Q: How does a binder grip a site where exposed hydrophobic side chains lie among polar and acidic ones, spread across strands, loops and a helix? The target is a DUF177 domain-containing protein from Verrucomicrobiota.

Its sequence: MIKIHINQIPEGETLHLEGEMDPASLGLEEGGAQPLGLLSYTLDVGLSAGGLFATGTLAQKMKMTCVSCLQPFEYCLMVENFALQKELDGCELVDLTFEVREDIHLLLPMHPRCDLGGDKKCPVQFPQRVASSQEVSEARPVWAALDHIKL

The starting 90-residue minibinder: GLFKNFASEQLERYAKYGPEVREYIEKFEKIVAKTDDEEIMRVLFRRARAILKAAKRGRKPSFNVEDLKEYMSPKSFKEFQKLVEEVENQ

Computed backbone of the complex, before any changes:
Amino acid sequence: MIKIHINQIPEGETLHLEGEMDPASLGLEEGGAQPLGLLSYTLDVGLSAGGLFATGTLAQKMKMTCVSCLQPFEYCLMVENFALQKELDGCELVDLTFEVREDIHLLLPMHPRCDLGGDKKCPVQFPQRVASSQEVSEARPVWAALDHIKL
Amino acid sequence: GLFKNFASEQLERYAKYGPEVREYIEKFEKIVAKTDDEEIMRVLFRRARAILKAAKRGRKPSFNVEDLKEYMSPKSFKEFQKLVEEVENQ
Repeated sequence: MIKIHINQIPEGETLHLEGEMDPASLGLEEGGAQPLGLLSYTLDVGLSAGGLFATGTLAQKMKMTCVSCLQPFEYCLMVENFALQKELDGCELVDLTFEVREDIHLLLPMHPRCDLGGDKKCPVQFPQRVASSQEVSEARPVWAALDHIKL
Repeated sequence: GLFKNFASEQLERYAKYGPEVREYIEKFEKIVAKTDDEEIMRVLFRRARAILKAAKRGRKPSFNVEDLKEYMSPKSFKEFQKLVEEVENQ
């Protein structure tokens, strides 16, 4: 769980937090990912009128199954530009676990492949894979790039 | 302030998600740049995220100014409508 006491957040500045959390509450297995170890986080939290906001990084190692070759592989999800905003309801203690869960599920690969990390090749290749050094998929939809874009 | 910088930075990143969302999110970015009303900023930040979630699930994003009326005070909504018109007219 990631919990913050609102009264520790200075006005006009952010509060820096670092830690690890048990990923059990993130529901990664529902997204096809088995967590390996703890989720690591760094956050800078600030107040807005009626709410709080945070930016930071998240890291979670996980095991997934390649949709092409069906072999398991390890993947480290790195969220380098994690961001959230949450409305405050008057409680001094605020739990950010739901917001973390929501963004991680957005960033999980929809079609994980074992070459996702860039240092391995999947034994099953696309039939139309082009040998061009130009990314023939340079027009590749930003949807695929979302798996690497931090939210 | 701090929140305005946060909202602007995140909207800039979200606009790069793809062409289907870019036209909506760039308008939000322009509106945030023109206001000091944090209620407008929060509502637009949340709406941008909803648009991204829909797009990731393969759904067409959509946006209607009137859909946001219930999410902000009447005063903020009037300013929001004015800003939308300003952005649309450039």

A: On binder helix 1, F3 and F6 lie against target F53. On helix 3, R42 and R46 pair with target E87, R49 with target D103, and K53 with target E102. All structures, and each mutation's effect on binding, are computed rather than measured.

Q: What do R46L and R49F do in binder helix 3?

A: They are predicted to impair binding severely. Binder R46 hydrogen-bonds to target Q85, and both arginines form salt bridges that leucine and phenylalanine cannot. No reliable binding arrangement emerges, plausibly because target E87 and D103 lose charged partners. The starting design remains the baseline.

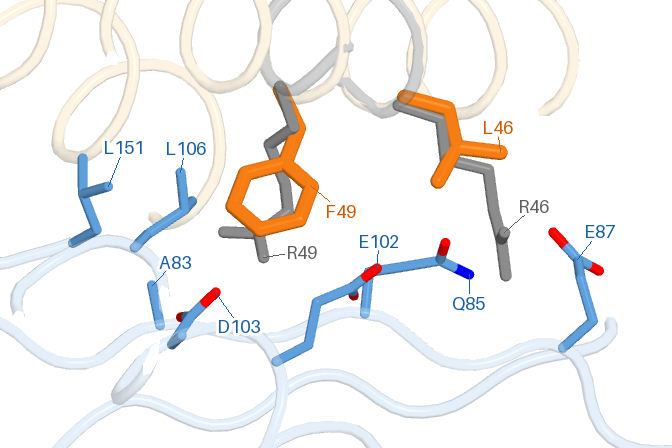
R46L and R49F overlaid near target Q85, E87 and D103, with old side chains gray, new ones orange and target residues blue. Here and below, any dashes link polar atoms that lie close in one sampled model; the text follows the consensus of the predictions, so the two can differ.

Q: And F3R with F6Y, in helix 1?

A: A large predicted loss, so neither stays. Both phenylalanines rest on target F53, with binder F3 also meeting target S48 and Q85. The variant cannot be placed reliably; a charge and a hydroxyl may suit this aromatic patch poorly.

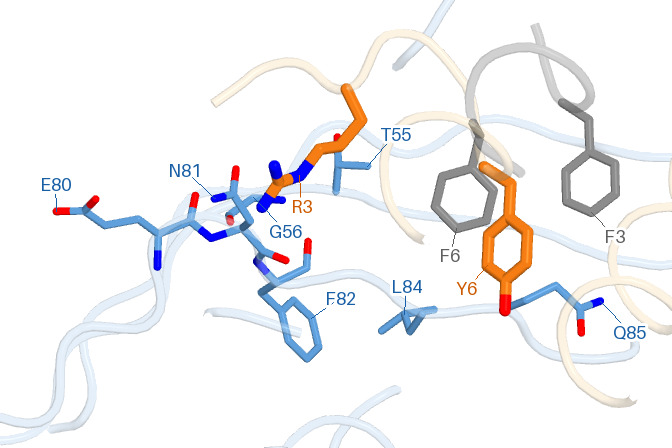
F3R and F6Y on the earlier pose, near target T55, N81 and Q85.

Q: What about R13E, Y17A, F45R and K56P?

A: The modelled interaction gets much weaker, and the baseline holds. Binder R13 hydrogen-bonds to target N81, Y17 grazes target L146, F45 covers target L84 and Q85, and K56 bonds to target L106's backbone. The new contacts are uncertain. Charge reversal, lost aromatic packing or proline in a helix could each contribute.

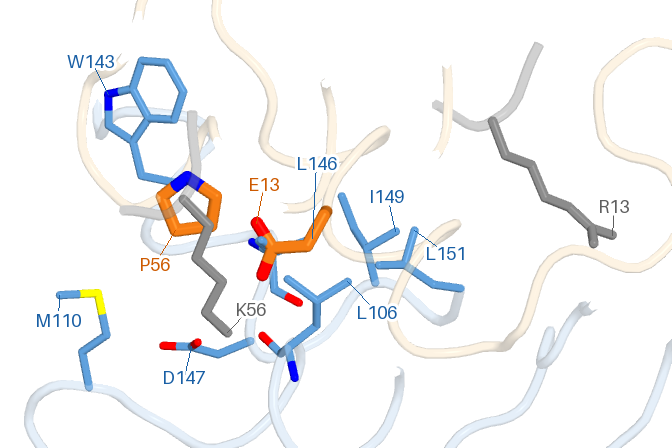
K56P and R13E overlaid near target L106, W143 and D147.

Q: How do E23V in helix 2 and E70K in helix 4 fare?

A: They are predicted to improve binding, and both enter the baseline. Neither position touches the target consistently before or after, and binder K56 even loses its hydrogen bond to target L106. The contacts do not explain the gain.

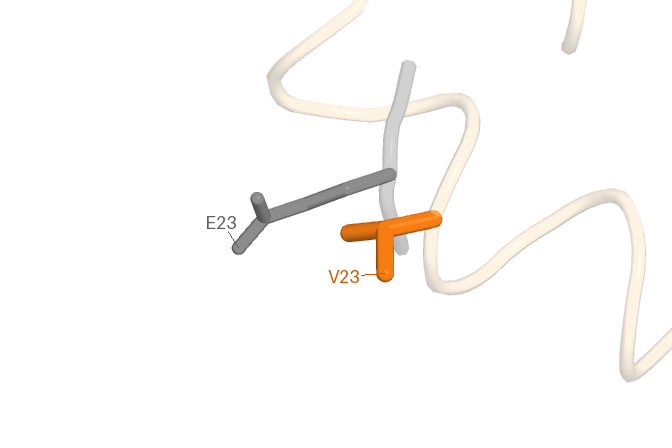
E23V in the binder, with no target residue close enough to draw.

Q: What follows from Y14F, Y17L, E38Q and K56I?

A: Predicted binding falls sharply, and all four are dropped. Binder Y14 brushes target A83 and L151, Y17 meets target L146, E38 hydrogen-bonds to target A49's backbone, and K56 now leans on target L151. With no dependable placement for the variant, no single cause stands out.

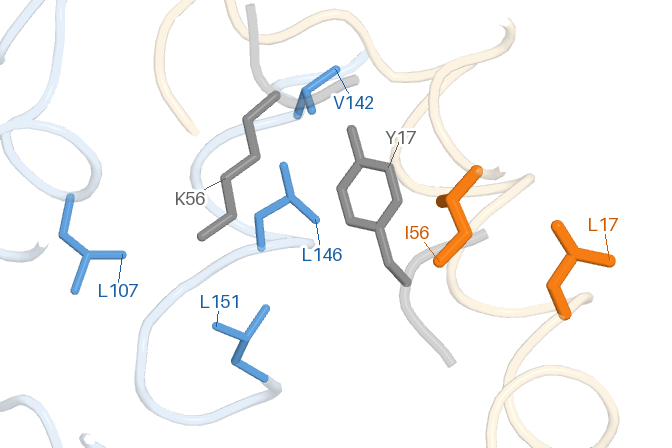
K56I and Y17L overlaid near target L107, V142, L146 and L151.

Q: Suppose the mutations are L2E, Y14L, R42Q and L52N?

A: That round brings a large predicted loss and is discarded. Binder L2 contacts target G12, E13 and F53, while L52 and, lightly, Y14 touch target L151. Binder R42 bonds to target A49's backbone and pairs with target E87. The variant's position is unresolved, but making two leucines polar and removing a salt bridge could both be costly.

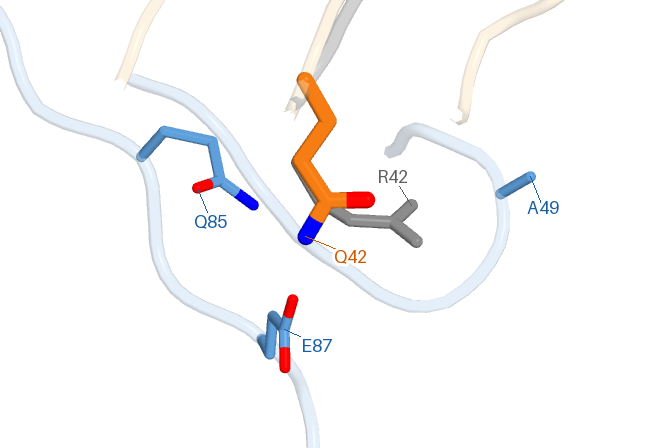
R42Q on the earlier pose, beside target A49, Q85 and E87.

Q: What happens with F3L and K56F?

A: Binding is predicted to suffer greatly, leaving the baseline unchanged. Leucine offers target F53 less flat surface than binder F3 does, while phenylalanine replaces a flexible lysine beside target L151 with a rigid ring. Either might disturb the fit, and no trustworthy complex emerges.

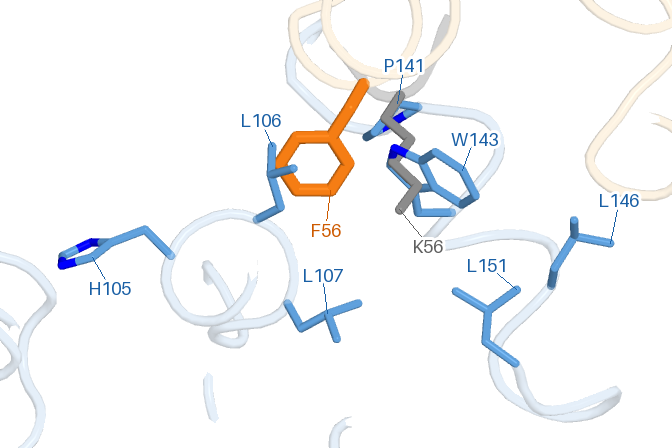
K56F with target L106, L107, W143 and L151.

Q: And A7V in helix 1 with K27F in helix 2?

A: The modelled interaction gets stronger, so both carry forward. Neither site has a persistent target contact in either version, but the binder shifts and its R46 gains packing against target E87. The more hydrophobic side chains may adjust how the helices sit together, though their separate effects are unknown.

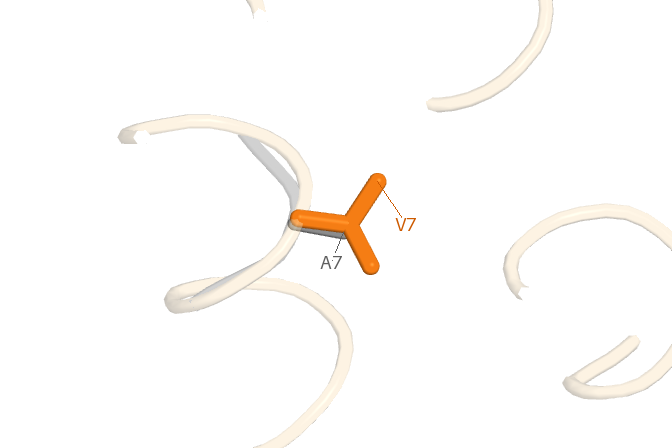
A7V in the binder, with no target residue near enough to show.

Q: What do L2A, Q10M, Y17G and E20R give?

A: A steep predicted loss, and none is kept. Binder L2 lies against target G12 and E13, and Q10 against target A83; binder Y17 and loop residue E20 have no stable contacts. The variant finds no convincing position. Alanine may shorten the reach to the target loop, and glycine may loosen helix 1.

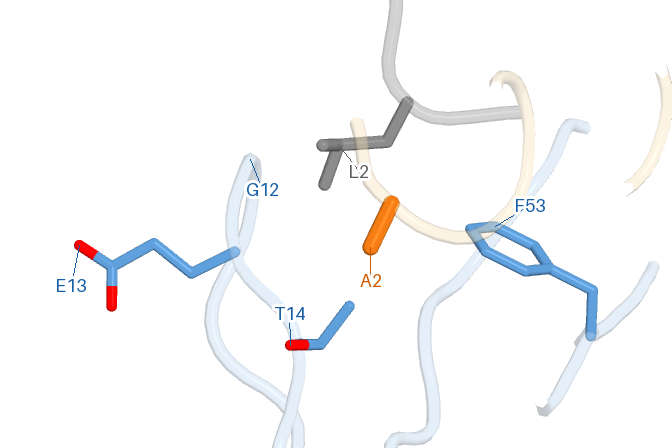
L2A overlaid near target G12, E13, T14 and F53.

Q: What if L2A comes with F3I?

A: This pair is predicted to impair binding heavily and is set aside. Binder L2 and F3 together span target G12, E13, S48, F53 and Q85. Small alanine and branched isoleucine probably cover that surface less well, although their contacts cannot be assigned.

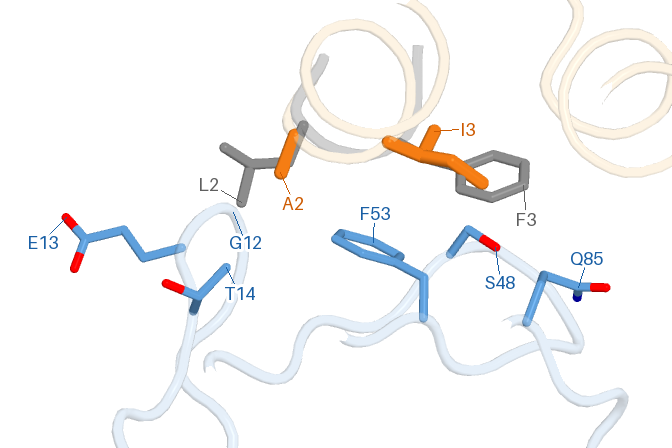
L2A and F3I with target G12, E13, S48 and F53.

Q: How about Q10N, K30R, K56M and K60P?

A: A predicted gain makes this the baseline. Binder K56 only skims target L107, whereas M56, in a shifted complex, nestles against target L106 and V142. Flexible, uncharged methionine plausibly suits those hydrophobic neighbours. Binder N10 trades Q10's packing on target A83 for glancing contact with it and target N81, while positions 30 and 60 still lack steady contacts. Methionine's own share is not isolated.

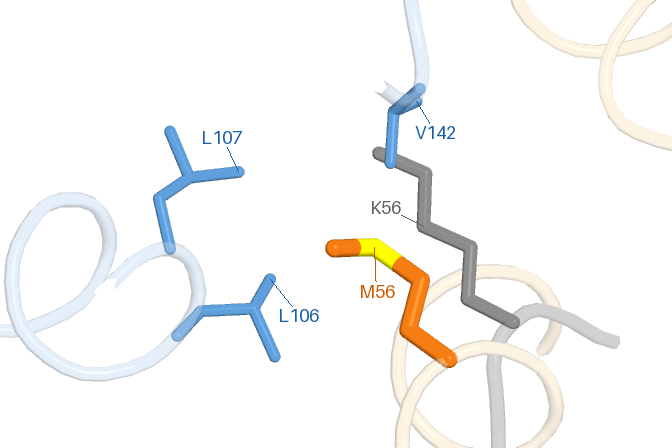
K56M beside target L106, L107 and V142.

Q: What comes of R13I and Y14W in helix 1?

A: The modelled interaction becomes far weaker, so the baseline stands. Binder R13 rests on target N81, and Y14 on target W143. The variant sits differently, with neither replacement holding a target contact, so extra hydrophobicity buys no packing here.

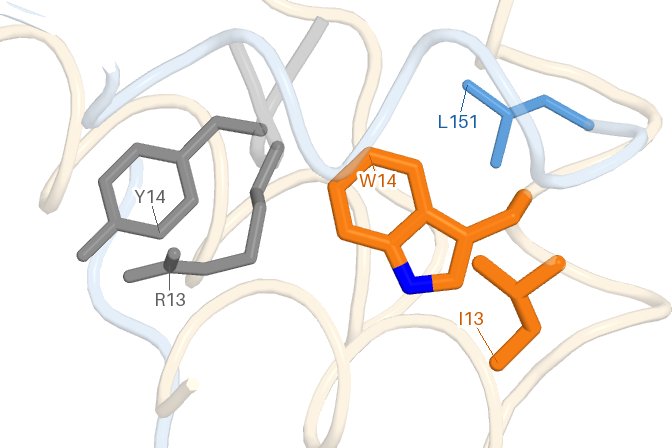
R13I and Y14W near target L151, with the old binder laid onto the new pose.

Q: And F3L, E38D, F45D and R49K together?

A: They bring a major predicted loss and are not retained. Binder F3 and F45 both contact target Q85, E38 bonds to target A49's backbone, and R49 pairs with target D103. The new arrangement is uncertain, but two rings disappear, and even the charge-preserving mutations shorten a side chain's reach.

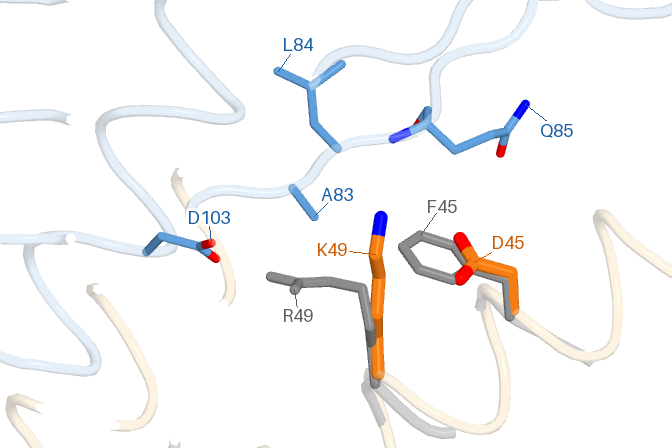
R49K and F45D overlaid near target L84, Q85 and D103.

Q: Where do F3M, K16S, E38D and M56R lead?

A: To much weaker predicted binding, so the baseline stays. In a shifted complex, binder M3 keeps target S48 and F53 but loses Q85, and binder L2 gains target F53. Binder S16 loses faint contacts with target A145 and D147, and D38 hydrogen-bonds to target S48 instead of A49. Binder R56 bonds to the backbones of target L106 and L108 but gives up V142. The new hydrogen bonds apparently do not offset the losses.

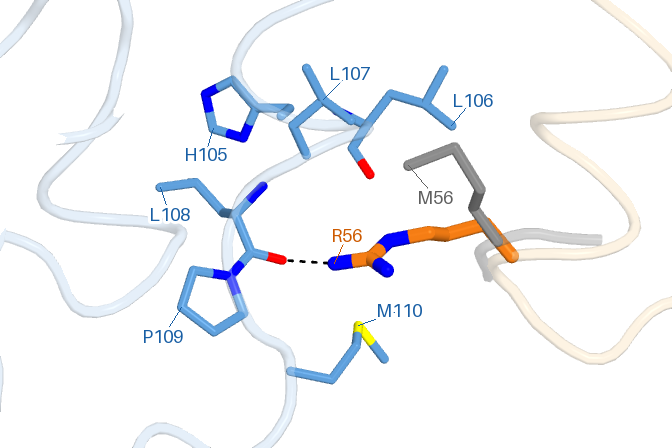
M56R near target L106, L107 and L108, with the old binder laid onto the new pose.

Q: What is the effect of R13H, R22Q, E38D and M56F?

A: Modelled binding weakens greatly, and the set is dropped. Binder R22 has no regular partner, but R13 meets target N81, E38 target A49, and M56 target L106 and V142. No clear placement results. Shorter side chains at 13 and 38, or a stiffer one at 56, may fit less well.

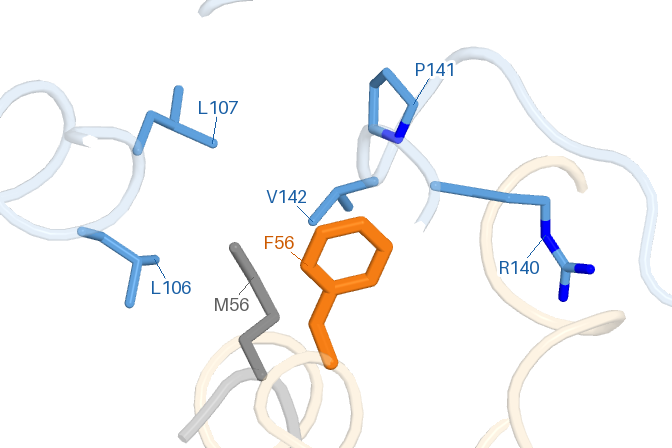
M56F overlaid near target L106, L107 and V142.

Q: And P19E, F45V, L52F and R57A?

A: The predicted loss is large, and none carries forward. Binder F45 lies against target Q85, L52 against target W143, and R57 against target L106; P19, in a binder loop, has no lasting contact. The variant's geometry is unsettled. Trimming two contacting side chains while enlarging another may spoil the fit.

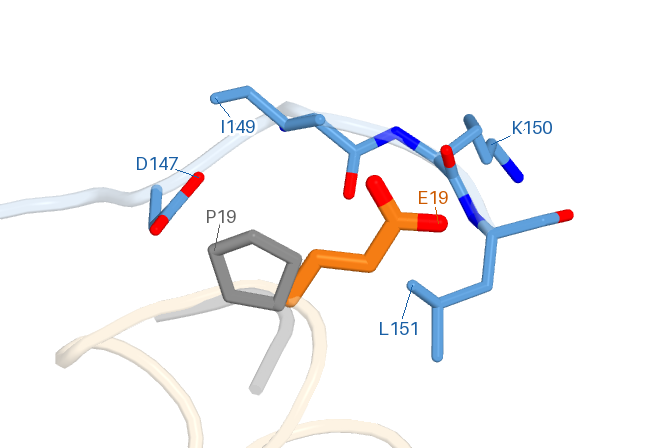
P19E on the earlier pose, near target D147, K150 and L151.

Q: Which design comes out best overall?

A: The one carrying A7V, Q10N, E23V, K27F, K30R, K56M, K60P and E70K, a large predicted gain over the start, with a confidently modelled interface.

Its sequence: GLFKNFVSENLERYAKYGPEVRVYIEFFERIVAKTDDEEIMRVLFRRARAILKAAMRGRPPSFNVEDLKKYMSPKSFKEFQKLVEEVENQ

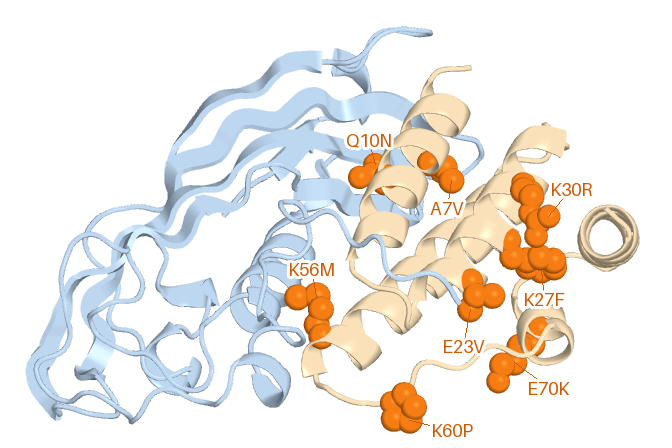
The final complex, target pale blue and binder pale orange, with side chains that differ from the start as orange spheres.

Q: So what does this target want from a binder?

A: On binder helix 1, the predictions favor leucine at 2 beside target G12 and E13, phenylalanines at 3 and 6 against target F53, R13 by target N81, and Y14 by target W143.

On helix 3, they favor E38 reaching target A49's backbone, F45 on target Q85, and arginines at 42 and 46 around target Q85 and E87. Positive residues at 49 and 53 meet target D103 and E102. Nonpolar L52 and M56 cover target W143, L106 and V142, with binder R57 also against target L106.

They disfavor combinations that replace binder F3 or F45, remove the salt-bridging arginines, or shorten E38, although mutations always come in groups, so each preference is an inference. Every predicted gain leaves those residues intact and includes changes away from the interface.